Student: The target is small ribosomal subunit protein bS16 from Gammaproteobacteria.

Target sequence: MVKIRLSRGGAKGRPFYHIIVTDGRNARDGRNIERVGYFNPIAAGKDVRLELDTAKVKAWVEKGAQMTEKVKSLYKEANKKAA

Starting nanobody sequence: QVQLVESGGALVQPGGSLRLSCAASGFTDSFYSDRWYRQAPGKEREWVATISSIERETAYEDSVKGRFTISRDDARNTVYLQMNSLKPEDTAVYYCAKQEVPFTPEGFYTSWGQGTQVTVSS

In silico complex, binder last:
Amino acid sequence: MVKIRLSRGGAKGRPFYHIIVTDGRNARDGRNIERVGYFNPIAAGKDVRLELDTAKVKAWVEKGAQMTEKVKSLYKEANKKAA
Amino acid sequence: QVQLVESGGALVQPGGSLRLSCAASGFTDSFYSDRWYRQAPGKEREWVATISSIERETAYEDSVKGRFTISRDDARNTVYLQMNSLKPEDTAVYYCAKQEVPFTPEGFYTSWGQGTQVTVSS
């Protein structure tokens, strides 16, 4: 099952999340198909908090990929920004 | 490791234009943003412009808005700074920077170029 999920990067106490498409039955570090965005919850100043290629996400979902609940929330946020 | 090389700095008269280039090479983890900074003599390095990795959202320091444009050519792995209506106060060494966040929680990395001199002389 192809999933679109968050993958933790960054450092201890400084979270940063990649938004990735995975062939993802198993470990969170399984095969990444591609990165479609990121979410930096501690973004400040010149940092960008959220970027998501909403067209790629839509295309993957149309092919049957499943978004996690957190990804769905960020997808809505990203679409609102693009408007 | 990413290596950055700036080019395009020159001596130009007020009102002139320059385009700076920042070519990136080497191995790349996941990158997050490209930025230009500048440092005038006797001053601290200051932020000039940012372009984001996915949607190419841009932001500019107030004194350069409307005159400078940051852009990126992904096929050439090169970031540009188009500088128009140049003023003497734009005189500085310009640095590009690339921020990266690896897919593993190794931390955050910033790579810097060596800088390119822009001189605007009346």

Every structure and change in binding discussed here is predicted rather than measured.

How does a candidate with the binder substitutions S52F and I54K fare?

Tutor: In CDR2, S52 hydrogen-bonds to target E51, while I54 lies against target G37, Y38 and E51 through D53. The modelled interface deteriorates, and no reliable pose emerges. A bulky ring and a charged side chain may fit poorly against these strands.

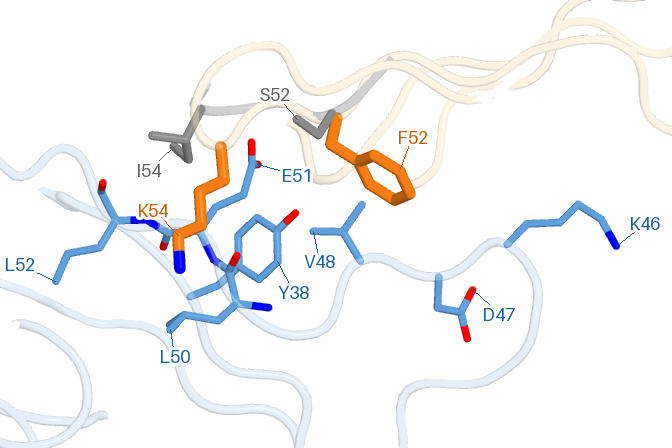
S52F and I54K laid onto the starting pose near target Y38, V48 and E51, with old side chains gray, new ones orange and target residues blue. Each close-up shows one of several predicted models, with close polar atoms joined by dashes; the discussion ignores those that don't recur across predictions.

Student: What about S52K with V101F?

Tutor: S52 bonds to target E51, and V101 in CDR3 rests on target F16 and H18. This pair worsens the modelled interface, leaving the binder's placement uncertain. Lysine could in principle pair with E51, but either larger side chain may lack room.

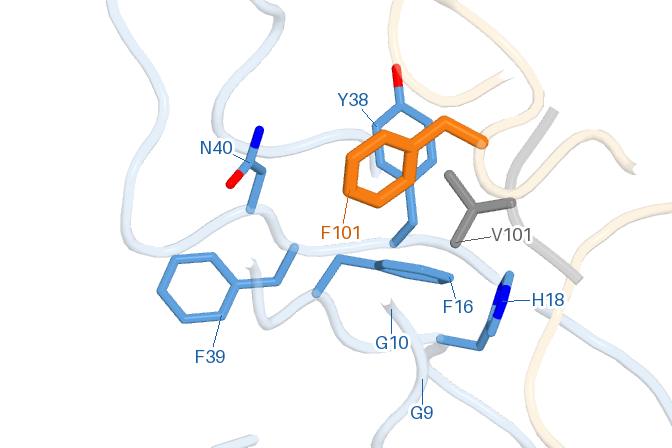
V101F beside target F16, H18 and Y38.

Student: And S53D with E55R?

Tutor: Both CDR2 residues have backbone hydrogen bonds with target E51, and E55 brings a like charge close to it. The modelled interface deteriorates, with no dependable pose. Possibly aspartate just moves the repulsion to another position.

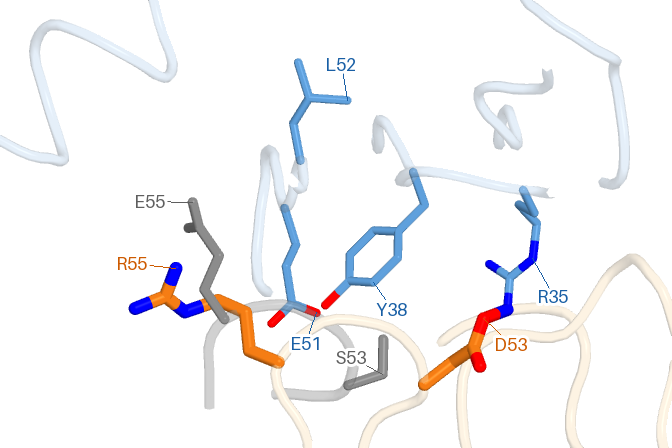
S53D and E55R near target R35, Y38 and E51.

Student: What happens with E55H and G107S?

Tutor: E55 leans on target E51, and G107 in CDR3 bonds backbone to backbone with target G10. The modelled interface is essentially unchanged, so the start remains the current lead. H55 keeps the E51 contacts without the repulsion and bonds to the backbone of target L52, while S107 has no lasting contact. Gain and loss may cancel.

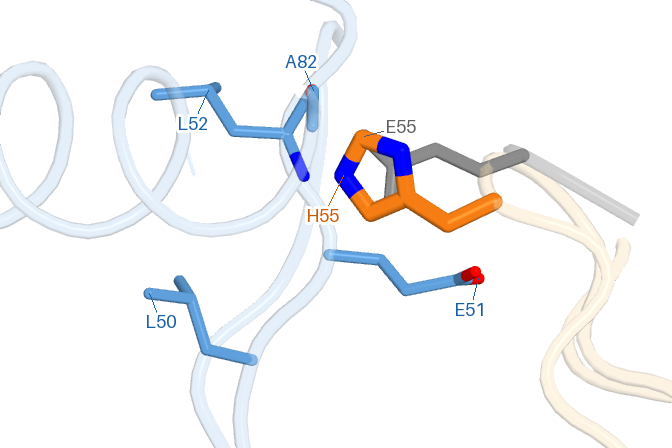
E55H beside target L50, E51 and L52.

Student: Suppose those positions take E55F and G107N instead?

Tutor: The same contacts with target E51 and G10 are at stake. Here the modelled interface deteriorates, and the binder cannot be placed reliably. Glycine may allow a loop shape that asparagine resists, though the ring could also be responsible.

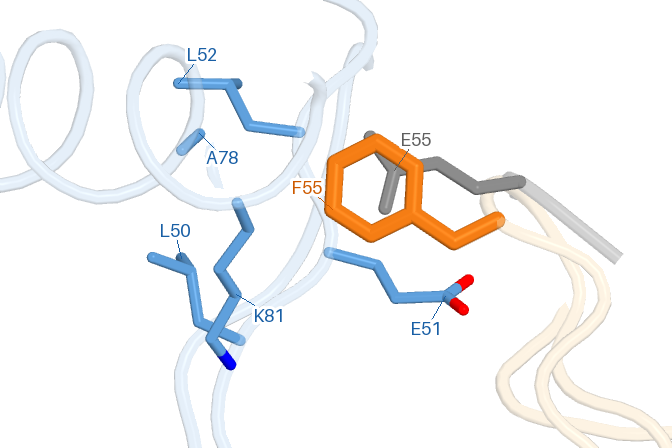
E55F among target L50, E51, A78 and K81.

Student: How about Y32L with S53K?

Tutor: Y32 in CDR1 sits against target F16 and Y38 and hydrogen-bonds to target N40; S53 has its backbone bond with target E51. The result is a poorer modelled interface with no clear pose. Leucine lacks tyrosine's ring and hydroxyl, which may contribute.

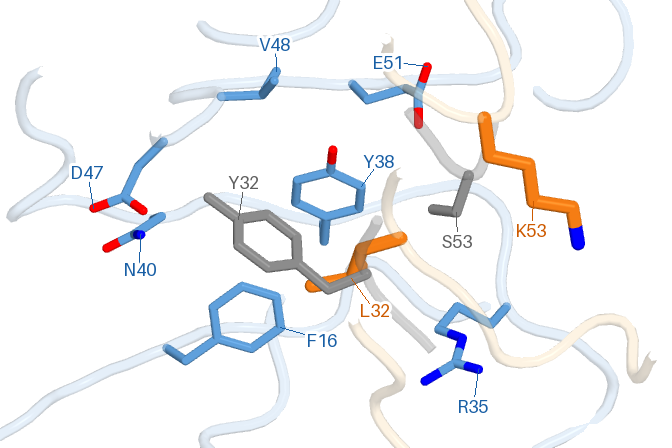
Y32L and S53K near target F16, Y38, N40 and E51.

Student: And Y32E with R35G?

Tutor: Y32 meets those target aromatics, and binder R35, also in CDR1, forms a salt bridge with target D47. The modelled interface deteriorates, again without a trustworthy pose. Adding an acid and removing a base plausibly suits the surroundings of D47 poorly.

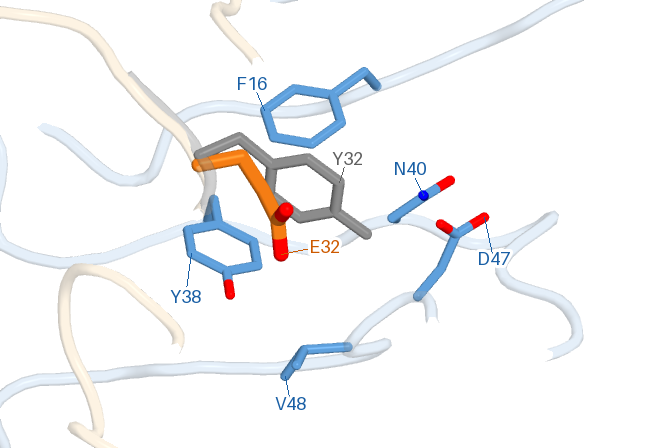
Y32E laid onto the starting pose near target F16, Y38 and D47.

Student: What do S30R and Y32S do?

Tutor: S30 in CDR1 only grazes target H18 and R35, whereas Y32 engages target F16, Y38 and N40. The modelled interface improves, and this candidate becomes the current lead. In a shifted pose, R30 bonds to the backbone of target R35 and forms a salt bridge with target D53, despite nearby target K56. S32 makes little contact.

Binder D29 now pairs with target R35, and binder F31 trades a backbone bond for packing against target R35 and V36, while binder I54 leaves target G37 and Y38. The rearrangement may explain the gain, but neither substitution can be credited alone.

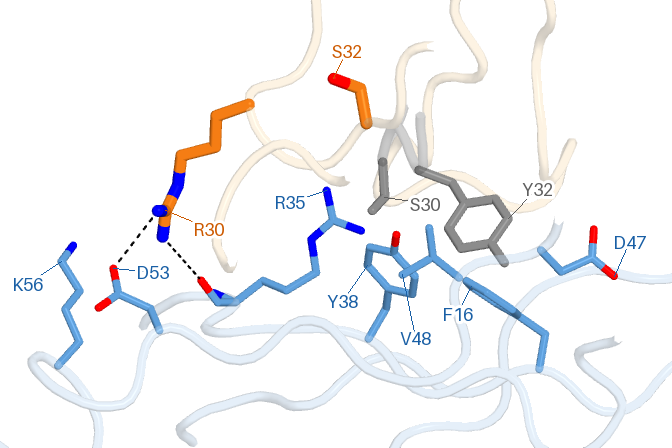
S30R and Y32S with target R35, Y38, D53 and K56.

Student: From there, what about S33T and S52T?

Tutor: S33 in CDR1 brushes target V48; S52 touches V48 and bonds to target E51. The modelled interface deteriorates. Both threonines contact V48 and the E51 bond survives, but binder R35, W47 and T50 lose contacts with target G45 and K46. The added methyl groups may nudge that loop away.

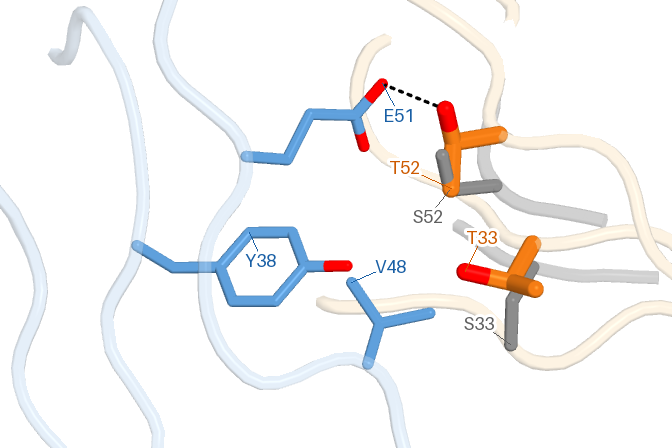
S33T and S52T beside target Y38, V48 and E51.

Student: How does D29E with S52H fare?

Tutor: D29 in CDR1 pairs with target R35, and S52 sits against target V48 and E51. The modelled interface deteriorates sharply, and no credible pose remains. Histidine may be too large, as suspected for phenylalanine and lysine there.

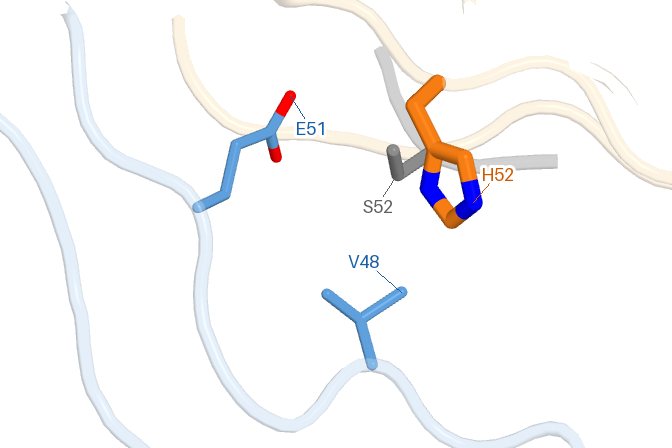
S52H beside target V48 and E51.

Student: And D29E with S52T?

Tutor: Starting from those same contacts, the modelled interface holds level, and the current lead stays. E29 keeps the salt bridge and T52 the hydrogen bond, which points to histidine as the previous problem. Contacts with target G45 and K46 are lost again, perhaps offset by gains such as a backbone bond between binder P102 and target R35.

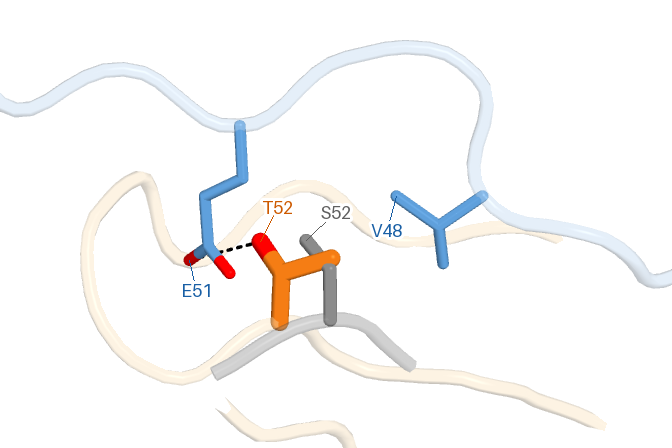
S52T against target V48 and E51.

Student: What comes of E55L with P102I?

Tutor: E55 now has a salt bridge with target K81 and hydrogen bonds with target E51 and L52, but remains near E51's negative charge. P102 in CDR3 skims target H18 and R35. The modelled interface improves, making this the current lead. L55 keeps the backbone bond and nestles against target L50, E51 and A78, while I102 stays peripheral. Replacing repulsion with nonpolar packing probably outweighs the lost salt bridge, although removing proline may matter too.

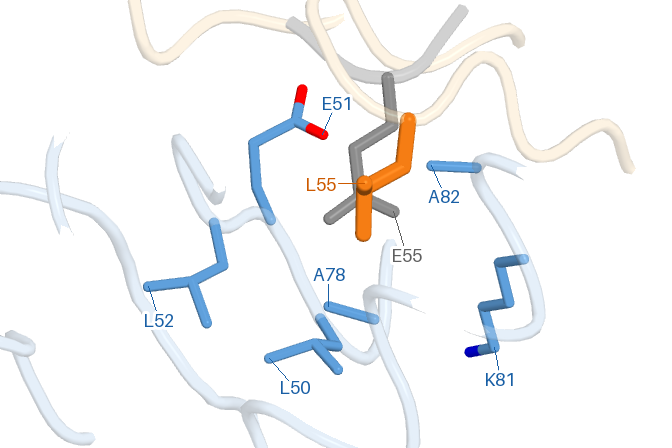
E55L among target L50, E51, A78 and K81.

Student: What about R35D and F103L?

Tutor: Binder R35 lies along target K46 and bonds to its backbone; F103 in CDR3 covers target H18, I20 and R35. There is a large deterioration in the modelled interface, with no reliable placement. Aspartate's side chain cannot donate arginine's hydrogen bond and might be repelled by target D47, while leucine may cover less surface.

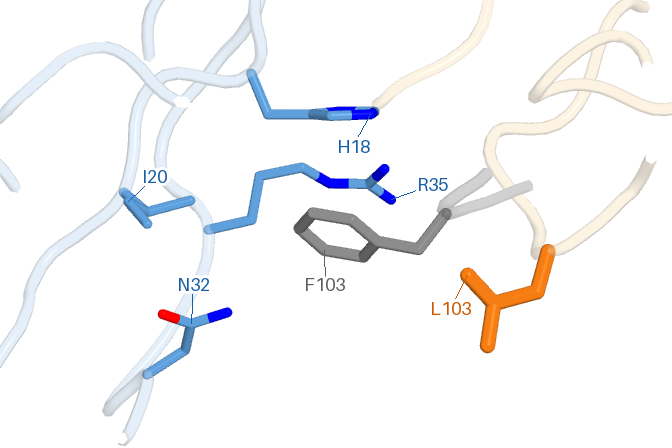
F103L laid onto the current lead's pose near target H18, I20 and R35.

Student: And F103M with E106G?

Tutor: F103 covers that same patch, while E106, also in CDR3, has no persistent target partner. This pair improves the modelled interface and is carried forward. M103 packs against target H18 and R35, G106 bonds backbone to backbone with target G9, and binder E57 gains packing against target V48 and R49. Glycine may let the loop approach more closely, though methionine's share cannot be separated.

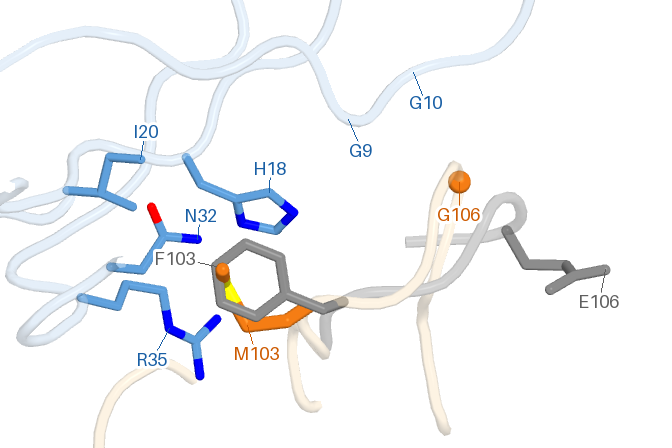
F103M and E106G near target G9, G10, H18 and R35.

Student: How do T50Q and I54H behave?

Tutor: In CDR2, T50 bonds to the backbone of target K46, and I54 has packing and a backbone bond with target E51. The modelled interface deteriorates markedly. Those contacts persist and H54 reaches target D53, but binder R35, W47 and S52 lose packing against target K46, G45 and V48, respectively. The new side chains may lever that loop away.

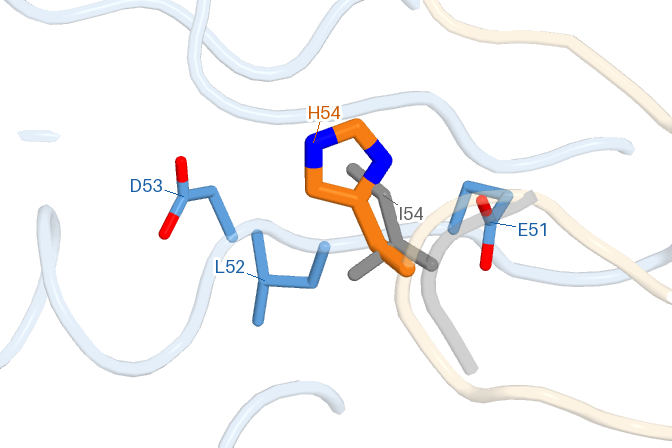
I54H beside target E51, L52 and D53.

Student: What about Q99P with M103F?

Tutor: Q99 in CDR3 has no stable target contact, and M103 rests on target H18 and R35. The modelled interface gets worse. F103 retains only the R35 packing, P99 finds no partner, and binder E57 loses its packing against target V48 and R49. Proline might distort CDR3, so phenylalanine cannot take the blame alone.

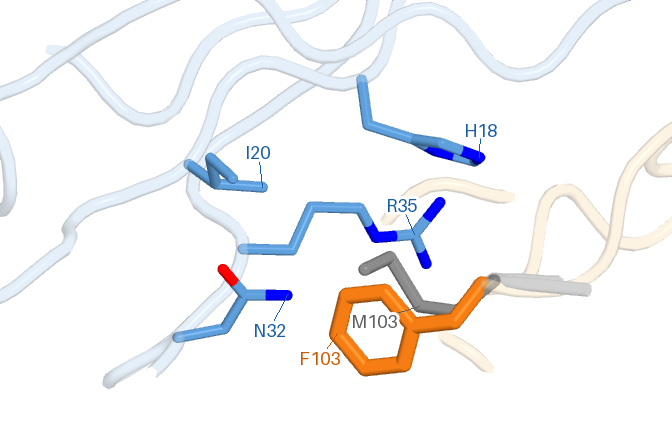
M103F near target H18, I20 and R35.

Student: And R30E with E57T?

Tutor: R30 pairs with target D53. E57 in CDR2 contacts target V48 and R49 and forms a salt bridge with target K81. Little changes in the modelled interface overall, and the current lead stands. E30 sits near D53's like charge but pairs with target K56, so this mixed patch seems to accept either charge. T57 hardly reaches K81; the contacts do not explain why that costs so little.

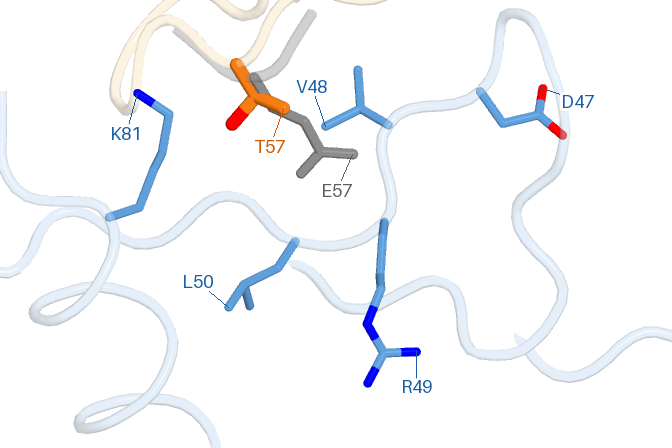
E57T near target V48, R49 and K81.

Student: What happens with I54M and P105H?

Tutor: I54 lies against target E51, and P105 in CDR3 just brushes target G9. The modelled interface deteriorates. M54 adds contact with target D53 and H105 remains marginal, while binder E57 loses target V48 and R49. Since the previous candidate tolerates a similar loss, the cause is unclear.

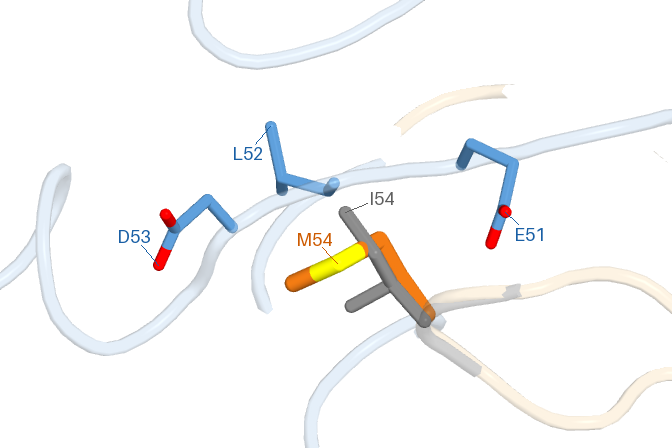
I54M alongside target E51, L52 and D53.

Student: How about R30D with S32Y?

Tutor: R30 has its salt bridge with target D53, and S32 lightly touches target Y38 and E51. The modelled interface is about as good as before, so the current lead is kept. D30 faces D53's like charge, and Y32 makes only glancing contact. Binder S53 gains a hydrogen bond to E51, which may compensate. Apparently neither R30 nor S32 is essential in this setting.

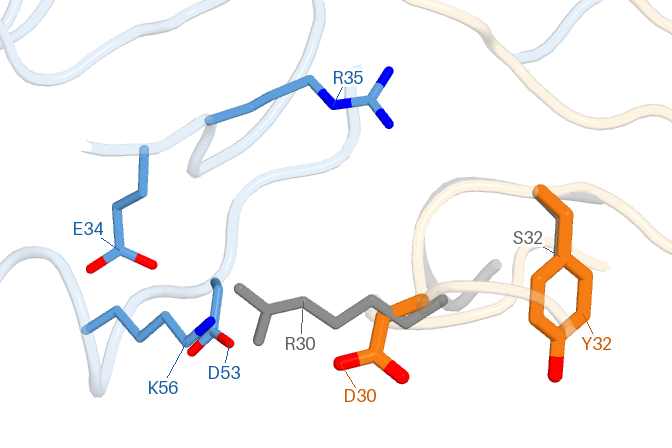
R30D and S32Y with target R35, D53 and K56.

Student: Which candidate is best overall?

Tutor: The one carrying S30R, Y32S, E55L, P102I, F103M and E106G. Its modelled interface is greatly improved over the start and is predicted with confidence.

Its sequence: QVQLVESGGALVQPGGSLRLSCAASGFTDRFSSDRWYRQAPGKEREWVATISSILRETAYEDSVKGRFTISRDDARNTVYLQMNSLKPEDTAVYYCAKQEVIMTPGGFYTSWGQGTQVTVSS

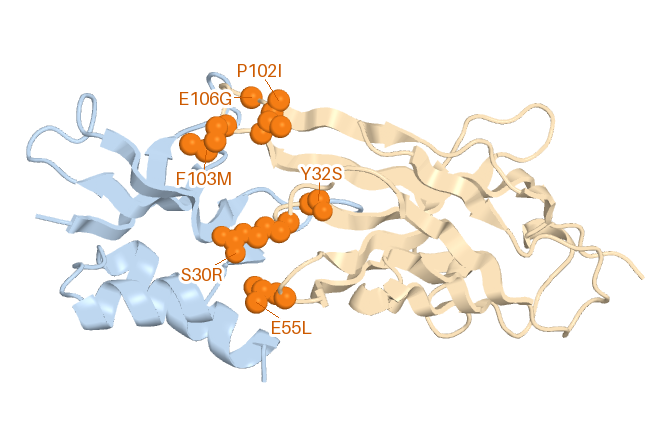
The whole final complex, with the target pale blue, the binder pale orange and side chains that differ from the start as orange spheres.

Student: So what does this target want from a binder?

Tutor: The predictions favor a CDR2 anchored on target E51, with a small hydroxyl side chain at binder position 52 and backbone bonds from 53 through 55. They favor isoleucine at 54 and leucine at 55, the latter reaching target L50 and the helix at A78 and K81. Binder R35, framework W47 and T50 hold the target loop at G45 and K46.

Elsewhere they favor nonpolar cover: binder F31 over target R35 through Y38, binder V101 and F108 on target F16, and binder M103 on target H18 and R35. An acid at binder 29 pairs with target R35, and glycine at binder 106 meets target G9. Binder positions 30 and 57 appear more permissive.

The predictions argue against bulk at binder 52, an acid or glycine at binder 35, and replacing binder I54 with lysine, histidine or methionine. Because the substitutions come in pairs, each single-position preference remains an inference.